# Redesigning a nanobody against UPF0225 protein G3446_18985

The target is the bacterial UPF0225 protein G3446_18985.

Target sequence: MKTAACPCGSGSAYADCCGRFIDAQAIPETAEDLMRSRYVAYAKARTCYLSATWHPSTRPADLSPDPAIRWIGLKILSSEAGGPADSQGWVEFVARYKVQGRAHRLQERSYFLREQGRWLYVSGDFGAD

Starting nanobody, numbered sequentially along its chain: QVQLQESGGGLVQAGGSLRVSCAASGRTSDLRAMAWFRQAPGKEREFLAAMRIIGVKYYGDSVRGRFTISRDYAKNSVDLQLDGLRPEDTAVYYCAAALSTAGIRLVDSKDYWGQGTQVTVSS

Computed backbone of the complex, before any changes:
């Protein structure tokens, strides 16, 4: 049975991909899975999921995704560490979004930590060069 | 290479509201965050609020619930709505912006500052 494709661009249905983490009880096993799910959570305005997956040291007190931003695509460029046996990882990606009809590009290298069995987003900057 | 211009300051009675705006011009495509600070005479500069390009907002403890940061895409500005103003909110309000810096702690790494706009709250 074909269902809606996951906005993260994995090629899988949302319910079988990021929906497992956002809407159900599964926990991402890799930093990349967490990163993809957080992108989808931004696209779907799932603020509780974003806050719950944010490392406490960097978690904003007031998280309010900008409703003027429409996320239109994600491409994973690379990953460093962040596997099921790791405690830290980095994921570099390009996200595309529209604001007032104009397309924009965000490239970020995000840093993740795994604590008590859960991957958490810590920080990010734009990728090297 | 980025210029920041604050506006919207002025005189207001206690309990009133003001909206200050920060317009960015020049080479703004690499900006990752914009922030508001204030400084009263004889006091250290105080962090008020910041906004990342992805819409994530941060507030200082002293202003949480009273001040609201937002972005005006048509004017290419970041605004701070100041509600419930008190005489102790009297200060020069500064806009700051960060390029391409690592981390979420915008107060630690700012590349550009505006000239400031005066907010005066009378009793």
């Amino acid at each position: 049975m074909k269902t809606a494709a996951c906005p993260c661009g994995s090629g899988s249905a949302y319910a079988d991909c990021c929906g497992r983490f956002i809407d159900a009880q599964a926990i991402p096993e890799t930093a990349e899975d967490l990163m993809r799910s957080r992108y989808v959570a931004y696209a779907k305005a799932r603020t509780c999921y974003l806050s719950a997956t944010w490392h406490p040291s960097t978690r904003p007190a007031d998280l309010s995704p900008d409703p003027a931003i429409r996320w239109i695509g994600l491409k994973i460029l690379s990953s460093e560490a962040g596997g099921p046996a790791d405690s830290q990882g980095w994921v570099e990606f390009v996200a595309r979004y529209k604001v007032q009809g104009r397309a924009h590009r965000l490239q970020e290298r995000s840093y993740f930590l795994r604590e008590q069995g859960r991957w958490l987003y810590v920080s990010g900057d734009f990728g090297a060069d | 290479q980025v210029q920041l211009q604050e506006s919207g300051g002025g005189l207001v009675q206690a309990g009133g509201s003001l909206r200050v705006s920060c317009a960015a011009s020049g080479r703004t495509s690499d900006l990752r965050a914009m922030a508001w600070f204030r400084q009263a005479p004889g006091k250290e500069r105080e962090f008020l609020a910041a906004m990342r390009i992805i819409g994530v907002k941060y507030y200082g403890d002293s202003v949480r619930g009273r001040f609201t940061i937002s972005r005006d895409y048509a004017k290419n500005s970041v605004d701070l709505q100041l509600d419930g103003l008190r005489p102790e909110d009297t200060a020069v309000y500064y806009c700051a912006a960060a390029l391409s810096t690592a981390g979420i702690r915008l107060v630690d790494s700012k590349d550009y500052w505006g000239q400031g706009t005066q907010v005066t709250v009378s009793s």

All structures and binding effects here are computed, not measured.

## Step 1: CDR2 and CDR3

Met51→Ala + Gly55→Trp + Lys57→Pro + Ile104→Ser, applied to the starting nanobody, yields a looser predicted binder. The variant has no reliable modeled placement, so the cause is uncertain. Originally, Gly55 lies near target Ser64 to Asp66, Lys57 rests on target Ser64, and the other two hardly engage. A bulky tryptophan or a backbone-restricting proline might disturb CDR2's fit.

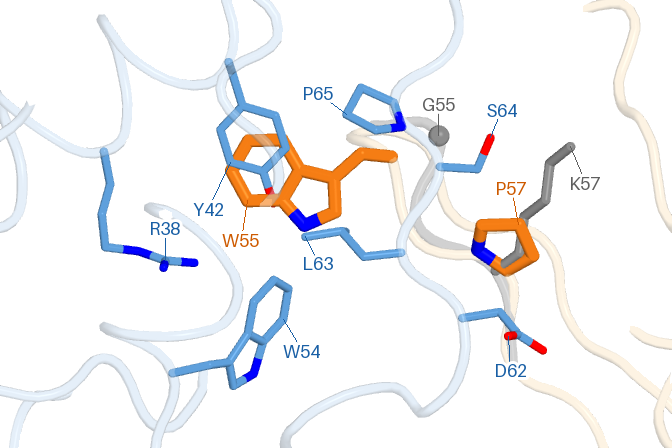
Gly55→Trp and Lys57→Pro, laid onto the earlier pose near target Leu63 to Pro65, with old side chains gray, new ones orange and target residues blue. These views use one predicted model apiece and draw its polar contacts as dashes; the description keeps to bonds found in a majority of the models.

## Step 2: CDR2 and CDR3

Carrying Arg52→Phe + Ile53→Leu + Gly55→Ser + Ile104→Asp, the binder is expected to attach less firmly. Arg52 forms a salt bridge with target Glu108 and a hydrogen bond to target Tyr121, neither of which phenylalanine can supply. The other three positions only graze the target. With no dependable model of the new complex, the cause stays open.

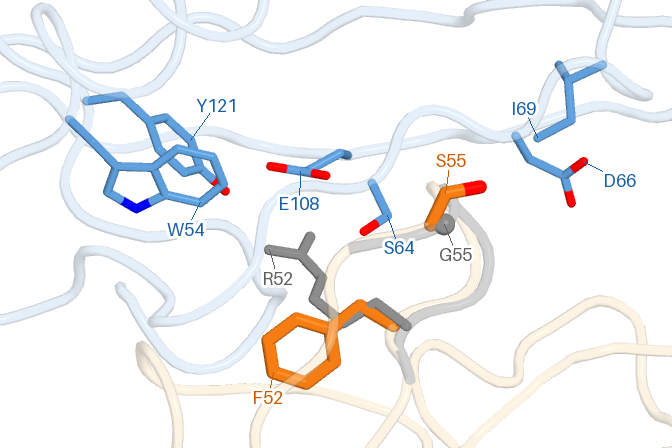
Gly55→Ser and Arg52→Phe, with target Ser64, Asp66, Glu108 and Tyr121.

## Step 3: CDR1 and CDR3

Leu31→Arg + Arg32→Tyr + Ala102→Arg produces much tighter predicted binding and becomes the working design.

Leu31 had no steady partner. Arg31 lies against target Phe126, hydrogen-bonds to the backbone from there to Ala128, and forms a salt bridge with the terminal Asp129. Tyr32 keeps its predecessor's contact with Phe126 and adds hydrogen bonds to the backbone of target Gly127 and Asp129. Arg102 only brushes the target.

The binder also shifts, letting its Asp30 hydrogen-bond to target Tyr97 and His104. The gain plausibly comes from gripping the target's acidic tail, though no substitution can be credited alone.

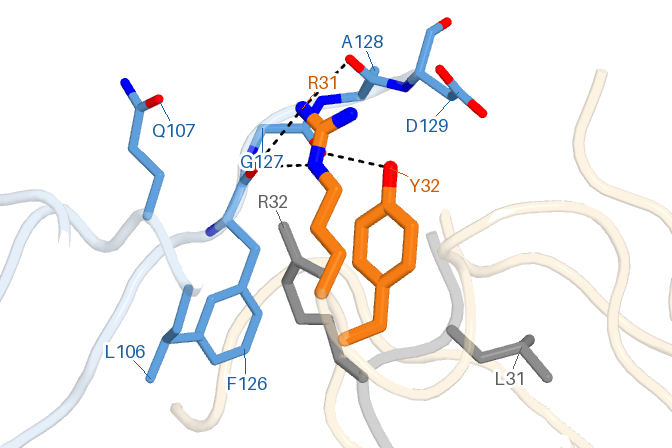
Arg32→Tyr and Leu31→Arg beside target Phe126 to Asp129.

## Step 4: CDR1 and CDR3

Against the working design, Asp30→Glu + Arg31→Leu + Leu99→Arg likely loses heavily on binding. Leucine at 31 gives up all of arginine's hold on the tail. As the binder shifts, Glu30 rests on target Phe126 instead of bonding to Tyr97 and His104, and position 99 loses its backbone hydrogen bond with Phe126. Removing the positive charge at 31 is a reasonable suspect.

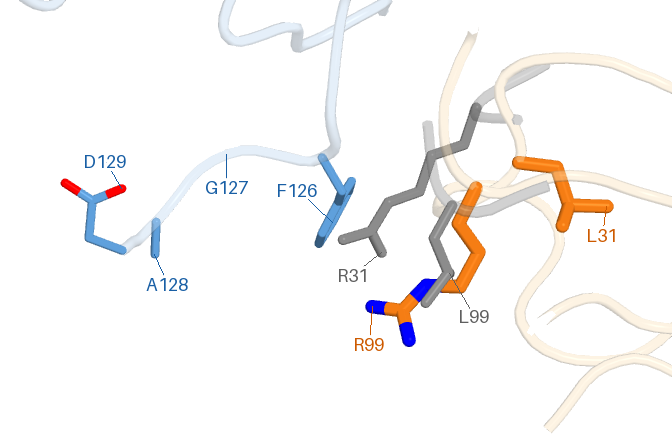
Leu99→Arg and Arg31→Leu along target Phe126 to Asp129.

## Step 5: CDR1 and CDR2

Modeling suggests that Arg31→Phe + Lys57→Arg + Tyr58→Val greatly loosens binding, although it cannot place this variant with confidence. Phenylalanine cannot reproduce Arg31's polar bonds to the tail. In the working design, Lys57 pairs backbones with target Asp62 and Tyr58 lies on target Pro60, where valine would offer less surface. Either loop could be responsible.

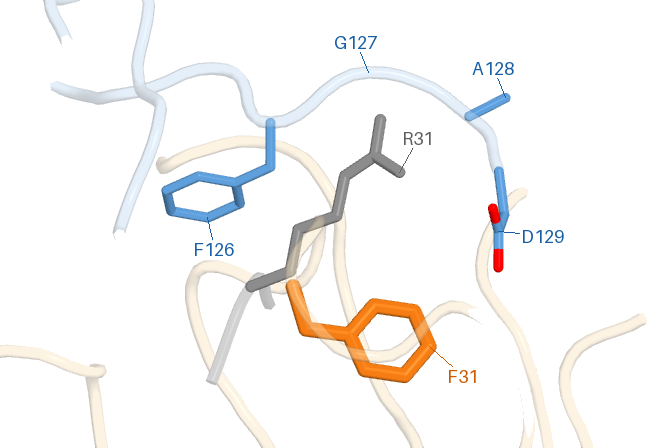
Arg31→Phe, laid onto the earlier pose beside target Phe126 to Asp129.

## Step 6: All three CDRs

Arg27→Leu + Arg52→Lys + Ser100→Lys strongly disfavors predicted binding. Leucine cannot keep Arg27's hydrogen bond to target His104. Lys52 retains the charge that paired with target Glu108 but lacks the flat guanidinium group of Arg52, which also lay against target Phe126. Ser100 was only lightly engaged. The new arrangement is too uncertain to show what matters.

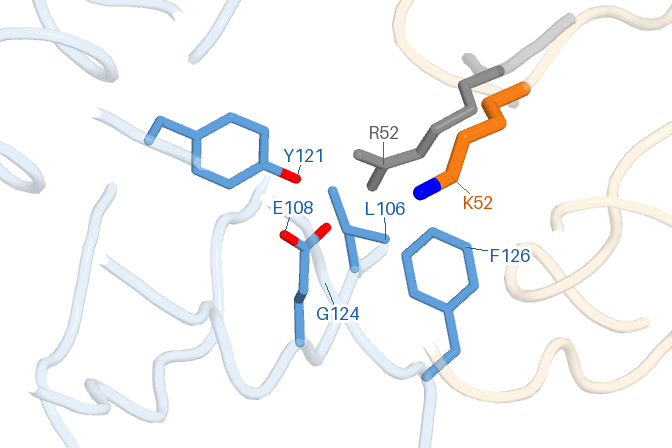
Arg52→Lys, with target Glu108, Tyr121 and Phe126.

## Step 7: CDR2 and CDR3

Tyr58→Asn + Leu99→Phe + Arg102→Ser yields a looser predicted binder. Asn58 merely skims target Pro60, where tyrosine had packed. Phe99 keeps the backbone bond to target Phe126 while leaning on Gly127 instead of Ala128, and position 102 stays peripheral. Binder Tyr112 also loses its hydrogen bond to target Asp129. Aromatic rings pack well against proline, so losing Tyr58 may be costly.

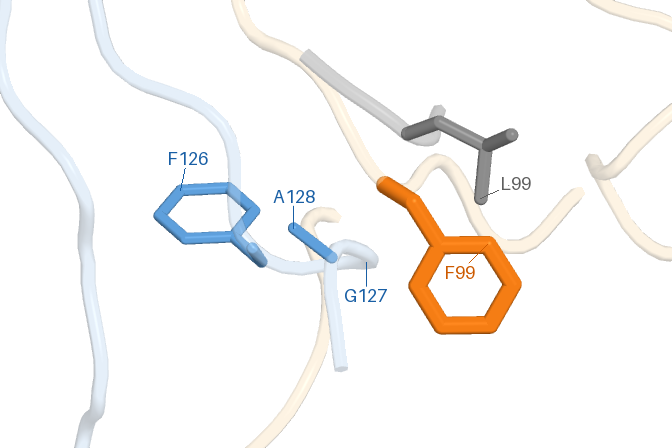
Leu99→Phe beside target Phe126, Gly127 and Ala128.

## Step 8: All three CDRs

Carrying Arg31→Glu + Tyr32→Trp + Gly55→Ile + Thr101→Ser, the binder is predicted to attach far less firmly. Glu31 abandons the acidic tail for target Tyr97 and Leu106, consistent with charge repulsion. Trp32 still covers target Phe126 but loses the bond to Asp129, and Ser101 loses threonine's packing on Phe126. Ile55 adds contact with target Tyr42 and Ser64 to Asp66, apparently too little to compensate.

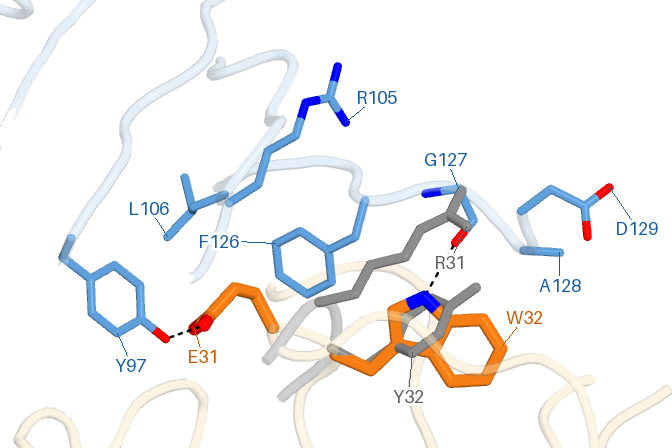
Arg31→Glu and Tyr32→Trp, with target Tyr97, Leu106 and Phe126 to Asp129.

## Step 9: All three CDRs

Asp30→Glu + Gly55→Ala + Thr101→Asp produces predicted binding about equal to the working design's, and is not kept. Glu30 preserves the bonds to target Tyr97 and His104, so glutamate there seems an unlikely cause of the loss in step 4. Ala55 adds packing on target Pro65 and Asp66. Asp101 retains threonine's bonds to target Gly124 and its contact with Phe126.

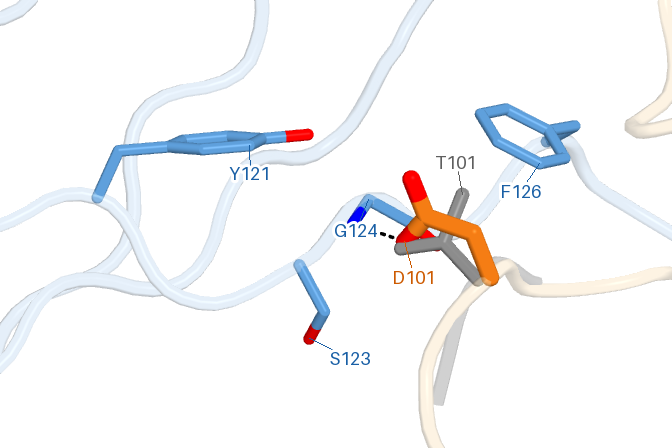
Thr101→Asp beside target Ser123, Gly124 and Phe126.

## Step 10: CDR2

Arg52→Leu + Ile53→Pro + Ile54→Thr + Val56→Pro likely wins on binding and becomes the working design.

Position 52 trades its salt bridge with target Glu108 for packing on target Trp54. Pro53 meets target Leu106 and Phe126, where isoleucine met Ile69 and Tyr97. Thr54 stays against target Tyr42 and Trp71 and adds a hydrogen bond to Tyr42. Pro56 extends valine's contacts with target Trp54 and Pro60 to Tyr42 and Leu63.

This patch is largely hydrophobic, and the prolines may both fill it and stiffen the loop. The salt bridge appears dispensable in this combination.

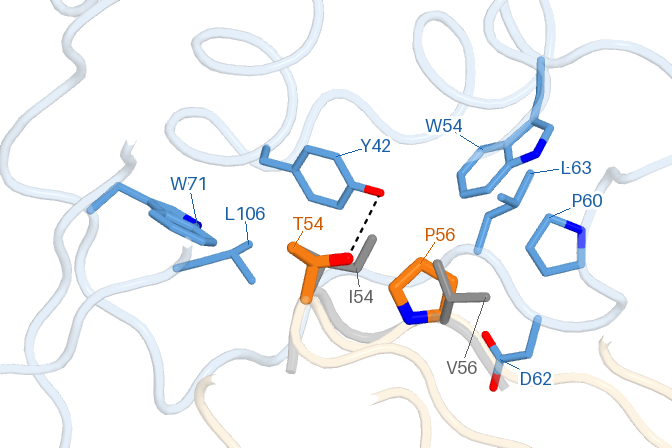
Ile54→Thr and Val56→Pro among target Tyr42, Trp54, Pro60, Leu63 and Trp71.

## Step 11: All three CDRs

The modeled complex suggests that Ser29→Ile + Ala33→Thr + Tyr59→Arg + Ala98→Val leaves binding about unchanged, so the working design stands. Position 29 has no lasting contact either way, 33 and 98 only graze target Phe126, and 59 stays at the margin near target Ala61. Elsewhere, binder Arg27 gains a salt bridge to target Asp129 while binder Arg102 loses one to Asp125.

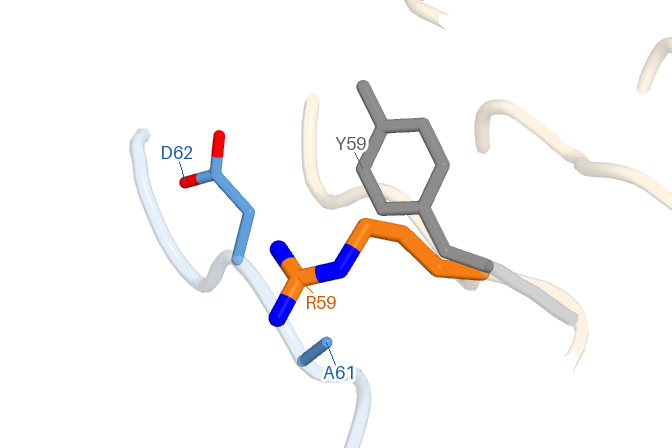
Tyr59→Arg near target Ala61 and Asp62.

## Step 12: CDR1 and CDR3

Asp30→Asn + Met34→Thr + Leu99→Arg + Ser109→Gly has a roughly neutral influence on predicted binding and is set aside. Asn30 lets go of target Tyr97 and His104, while 34 and 109 remain out of contact. Arg99 keeps the backbone bond to target Phe126, which needs no particular side chain. Tolerance of Arg99 here points further toward Arg31→Leu as the problem in step 4.

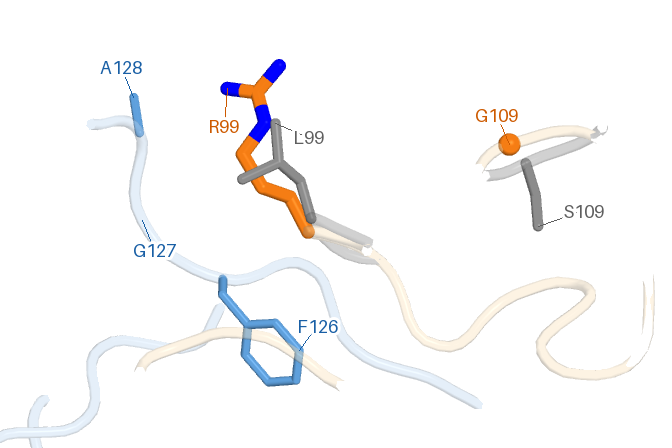
Leu99→Arg and Ser109→Gly, with target Phe126 to Ala128.

## Step 13: CDR2 and CDR3

Leu52→Phe + Thr54→Arg + Pro56→Ile + Thr101→Ser yields a far looser predicted binder. Phe52 loses leucine's contact with target Trp54. Arg54 reaches target Glu108 and Tyr121, and Ile56 and Ser101 keep their predecessors' partners, but binder Lys57 loses its backbone pairing with target Ala61 and Asp62. The new salt bridge may come at the expense of CDR2's fit.

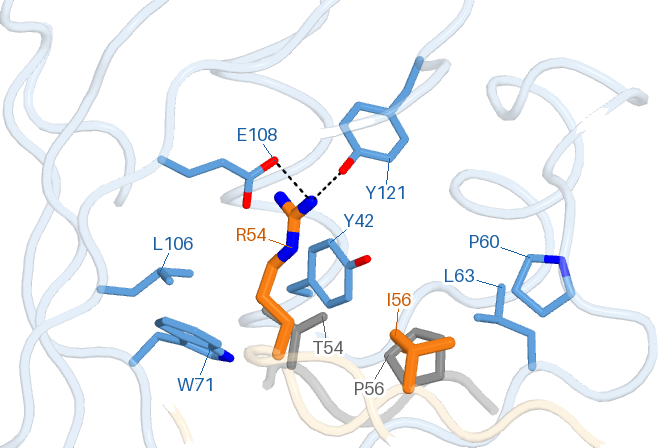
Thr54→Arg and Pro56→Ile, with target Tyr42, Pro60, Trp71, Glu108 and Tyr121.

## Step 14: CDR2 and CDR3

Carrying Tyr58→Pro + Tyr59→Ile + Ala98→Ser + Thr101→Ser, the binder is expected to attach much less firmly. Pro58 still touches target Pro60, but tyrosine's hydrogen bond to the backbone of target Thr58 and its packing on target Arg59 disappear. Neighboring Lys57 loses its bond with target Ala61. The other substitutions leave their contacts unchanged, making position 58 the most visible suspect.

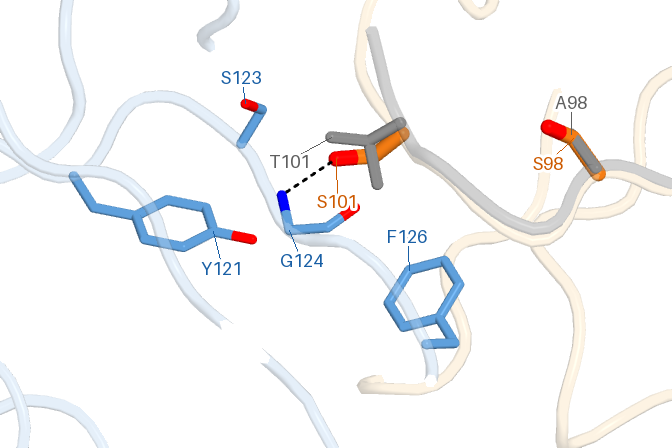
Thr101→Ser and Ala98→Ser, with target Ser123, Gly124 and Phe126.

## Step 15: All three CDRs

Thr28→Pro + Asp30→Asn + Gly55→Met + Lys110→Met produces tighter predicted binding and becomes the working design.

Where glycine hardly met the target, Met55 packs against target Tyr42, Leu63 and Pro65, although binder Thr54 gives up Tyr42. Methionine's flexible, unbranched chain may suit this hydrophobic spot. Asn30 keeps the bonds to target Tyr97 and His104 this time, and binder Arg27 and Tyr32 both engage target Asp129. Positions 28 and 110 make no steady contact, but indirect contributions remain possible.

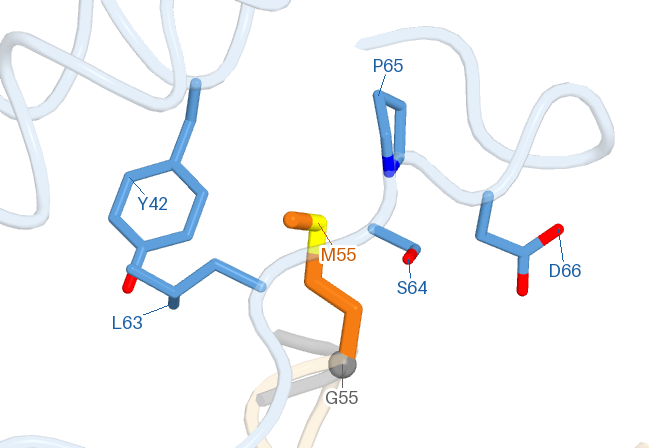
Gly55→Met beside target Tyr42, Leu63 and Pro65.

## Step 16: CDR1 and CDR3

Against the working design, Asn30→Asp + Ala98→Ser + Tyr112→Lys likely ties on binding and is not adopted. Asp30 makes the same hydrogen bonds as asparagine, suggesting that charge matters little there, and position 98 remains marginal. Lys112 drops tyrosine's contacts with target Asp129, as does binder Tyr32, so some of the bonds around that residue appear redundant.

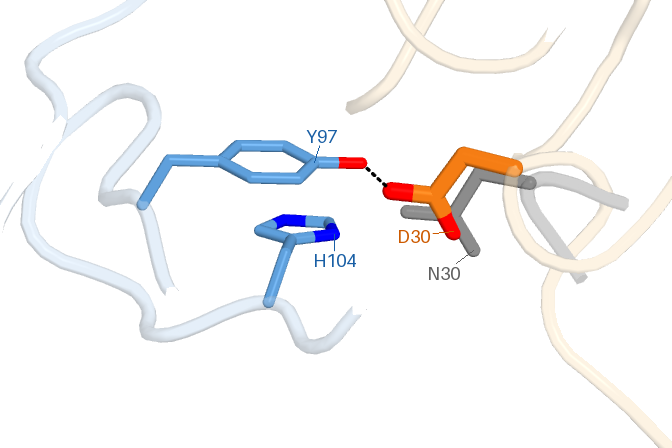
Asn30→Asp with target Tyr97 and His104.

## Step 17: All three CDRs

The modeled complex suggests that Arg27→Phe + Tyr58→Trp + Leu99→Pro + Arg102→Lys loosens binding sharply. Phe27 and Lys102 lose the salt bridges to target Asp129 and Asp125, respectively. Trp58 keeps target Thr58 and Pro60 but loses Arg59, while Pro99 retains its backbone bond to target Phe126. Binder Asn30 also leaves target Tyr97 and His104. The damage looks spread across several sites.

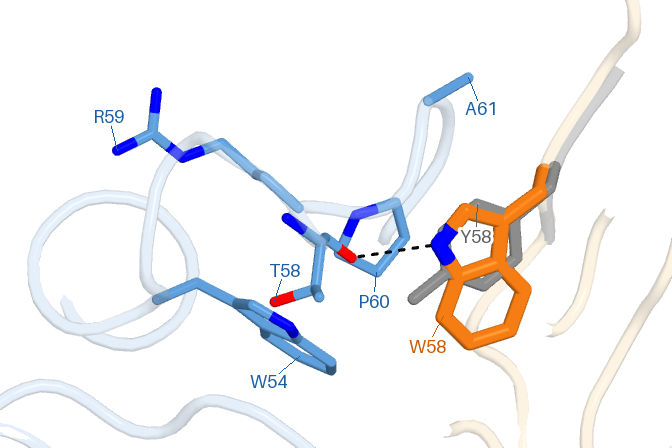
Tyr58→Trp beside target Thr58, Arg59 and Pro60.

## Step 18: CDR3

Ser100→Phe + Arg102→Ser + Tyr112→Thr has about no effect on predicted binding, so the working design stays. Phe100 replaces hydrogen bonds to target Gly124 and Asp125 with packing on Asp125. Ser102 loses the salt bridge to Asp125, and Thr112 loses target Asp129. Binder Leu99 gains packing on target Phe126 and Gly127, which may compensate. These three side chains seem negotiable.

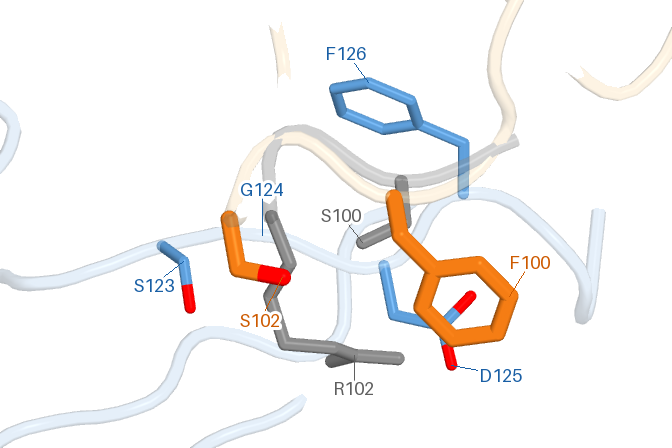
Ser100→Phe and Arg102→Ser along target Ser123 to Phe126.

## What this target wants

The best design is the one from step 15, which carries the substitutions of steps 3, 10 and 15. It has a confidently modeled interface and is predicted to bind far better than the start.

Final sequence: QVQLQESGGGLVQAGGSLRVSCAASGRPSNRYAMAWFRQAPGKEREFLAAMLPTMPKYYGDSVRGRFTISRDYAKNSVDLQLDGLRPEDTAVYYCAAALSTRGIRLVDSMDYWGQGTQVTVSS

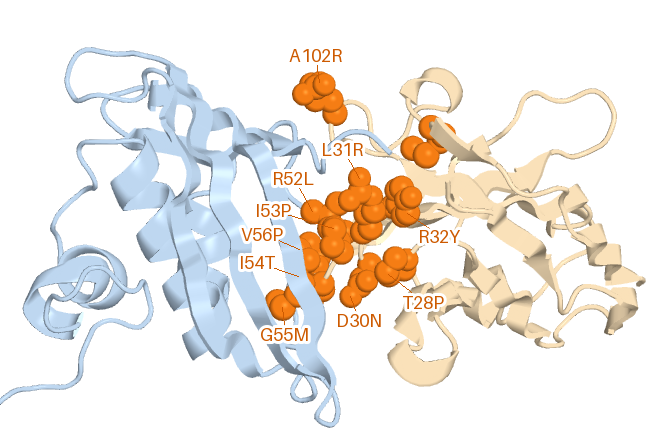
The final complex, with the target pale blue, the binder pale orange and side chains that differ from the start as orange spheres.

The predictions favor a firm hold on the target's tail, from Gly124 to Asp129. Binder Arg31 has the strongest support, since every variant that replaced it fared far worse. Arg27 and Tyr32 join it around Asp129, while binder positions 99 and 101 pair with the tail through their backbones. Nearby, Asn, Asp or Glu at binder position 30 can bond to target Tyr97 and His104.

They also favor a compact, mostly nonpolar CDR2. Leu52, Pro53, Thr54, Met55 and Pro56 cover the patch around target Tyr42, Trp54, Leu63, Trp71 and Leu106. Binder Lys57 pairs backbones with target Ala61 and Asp62, and binder Tyr58 lies over target Pro60.

The changes to avoid, by these predictions, are replacing binder Arg27, Arg31 or Tyr58, or introducing Phe52 or Ser101, all of which appeared only in losing variants. Binder positions 98, 100, 102 and 112 look more forgiving. Because substitutions always came in groups, each single-position preference remains an inference.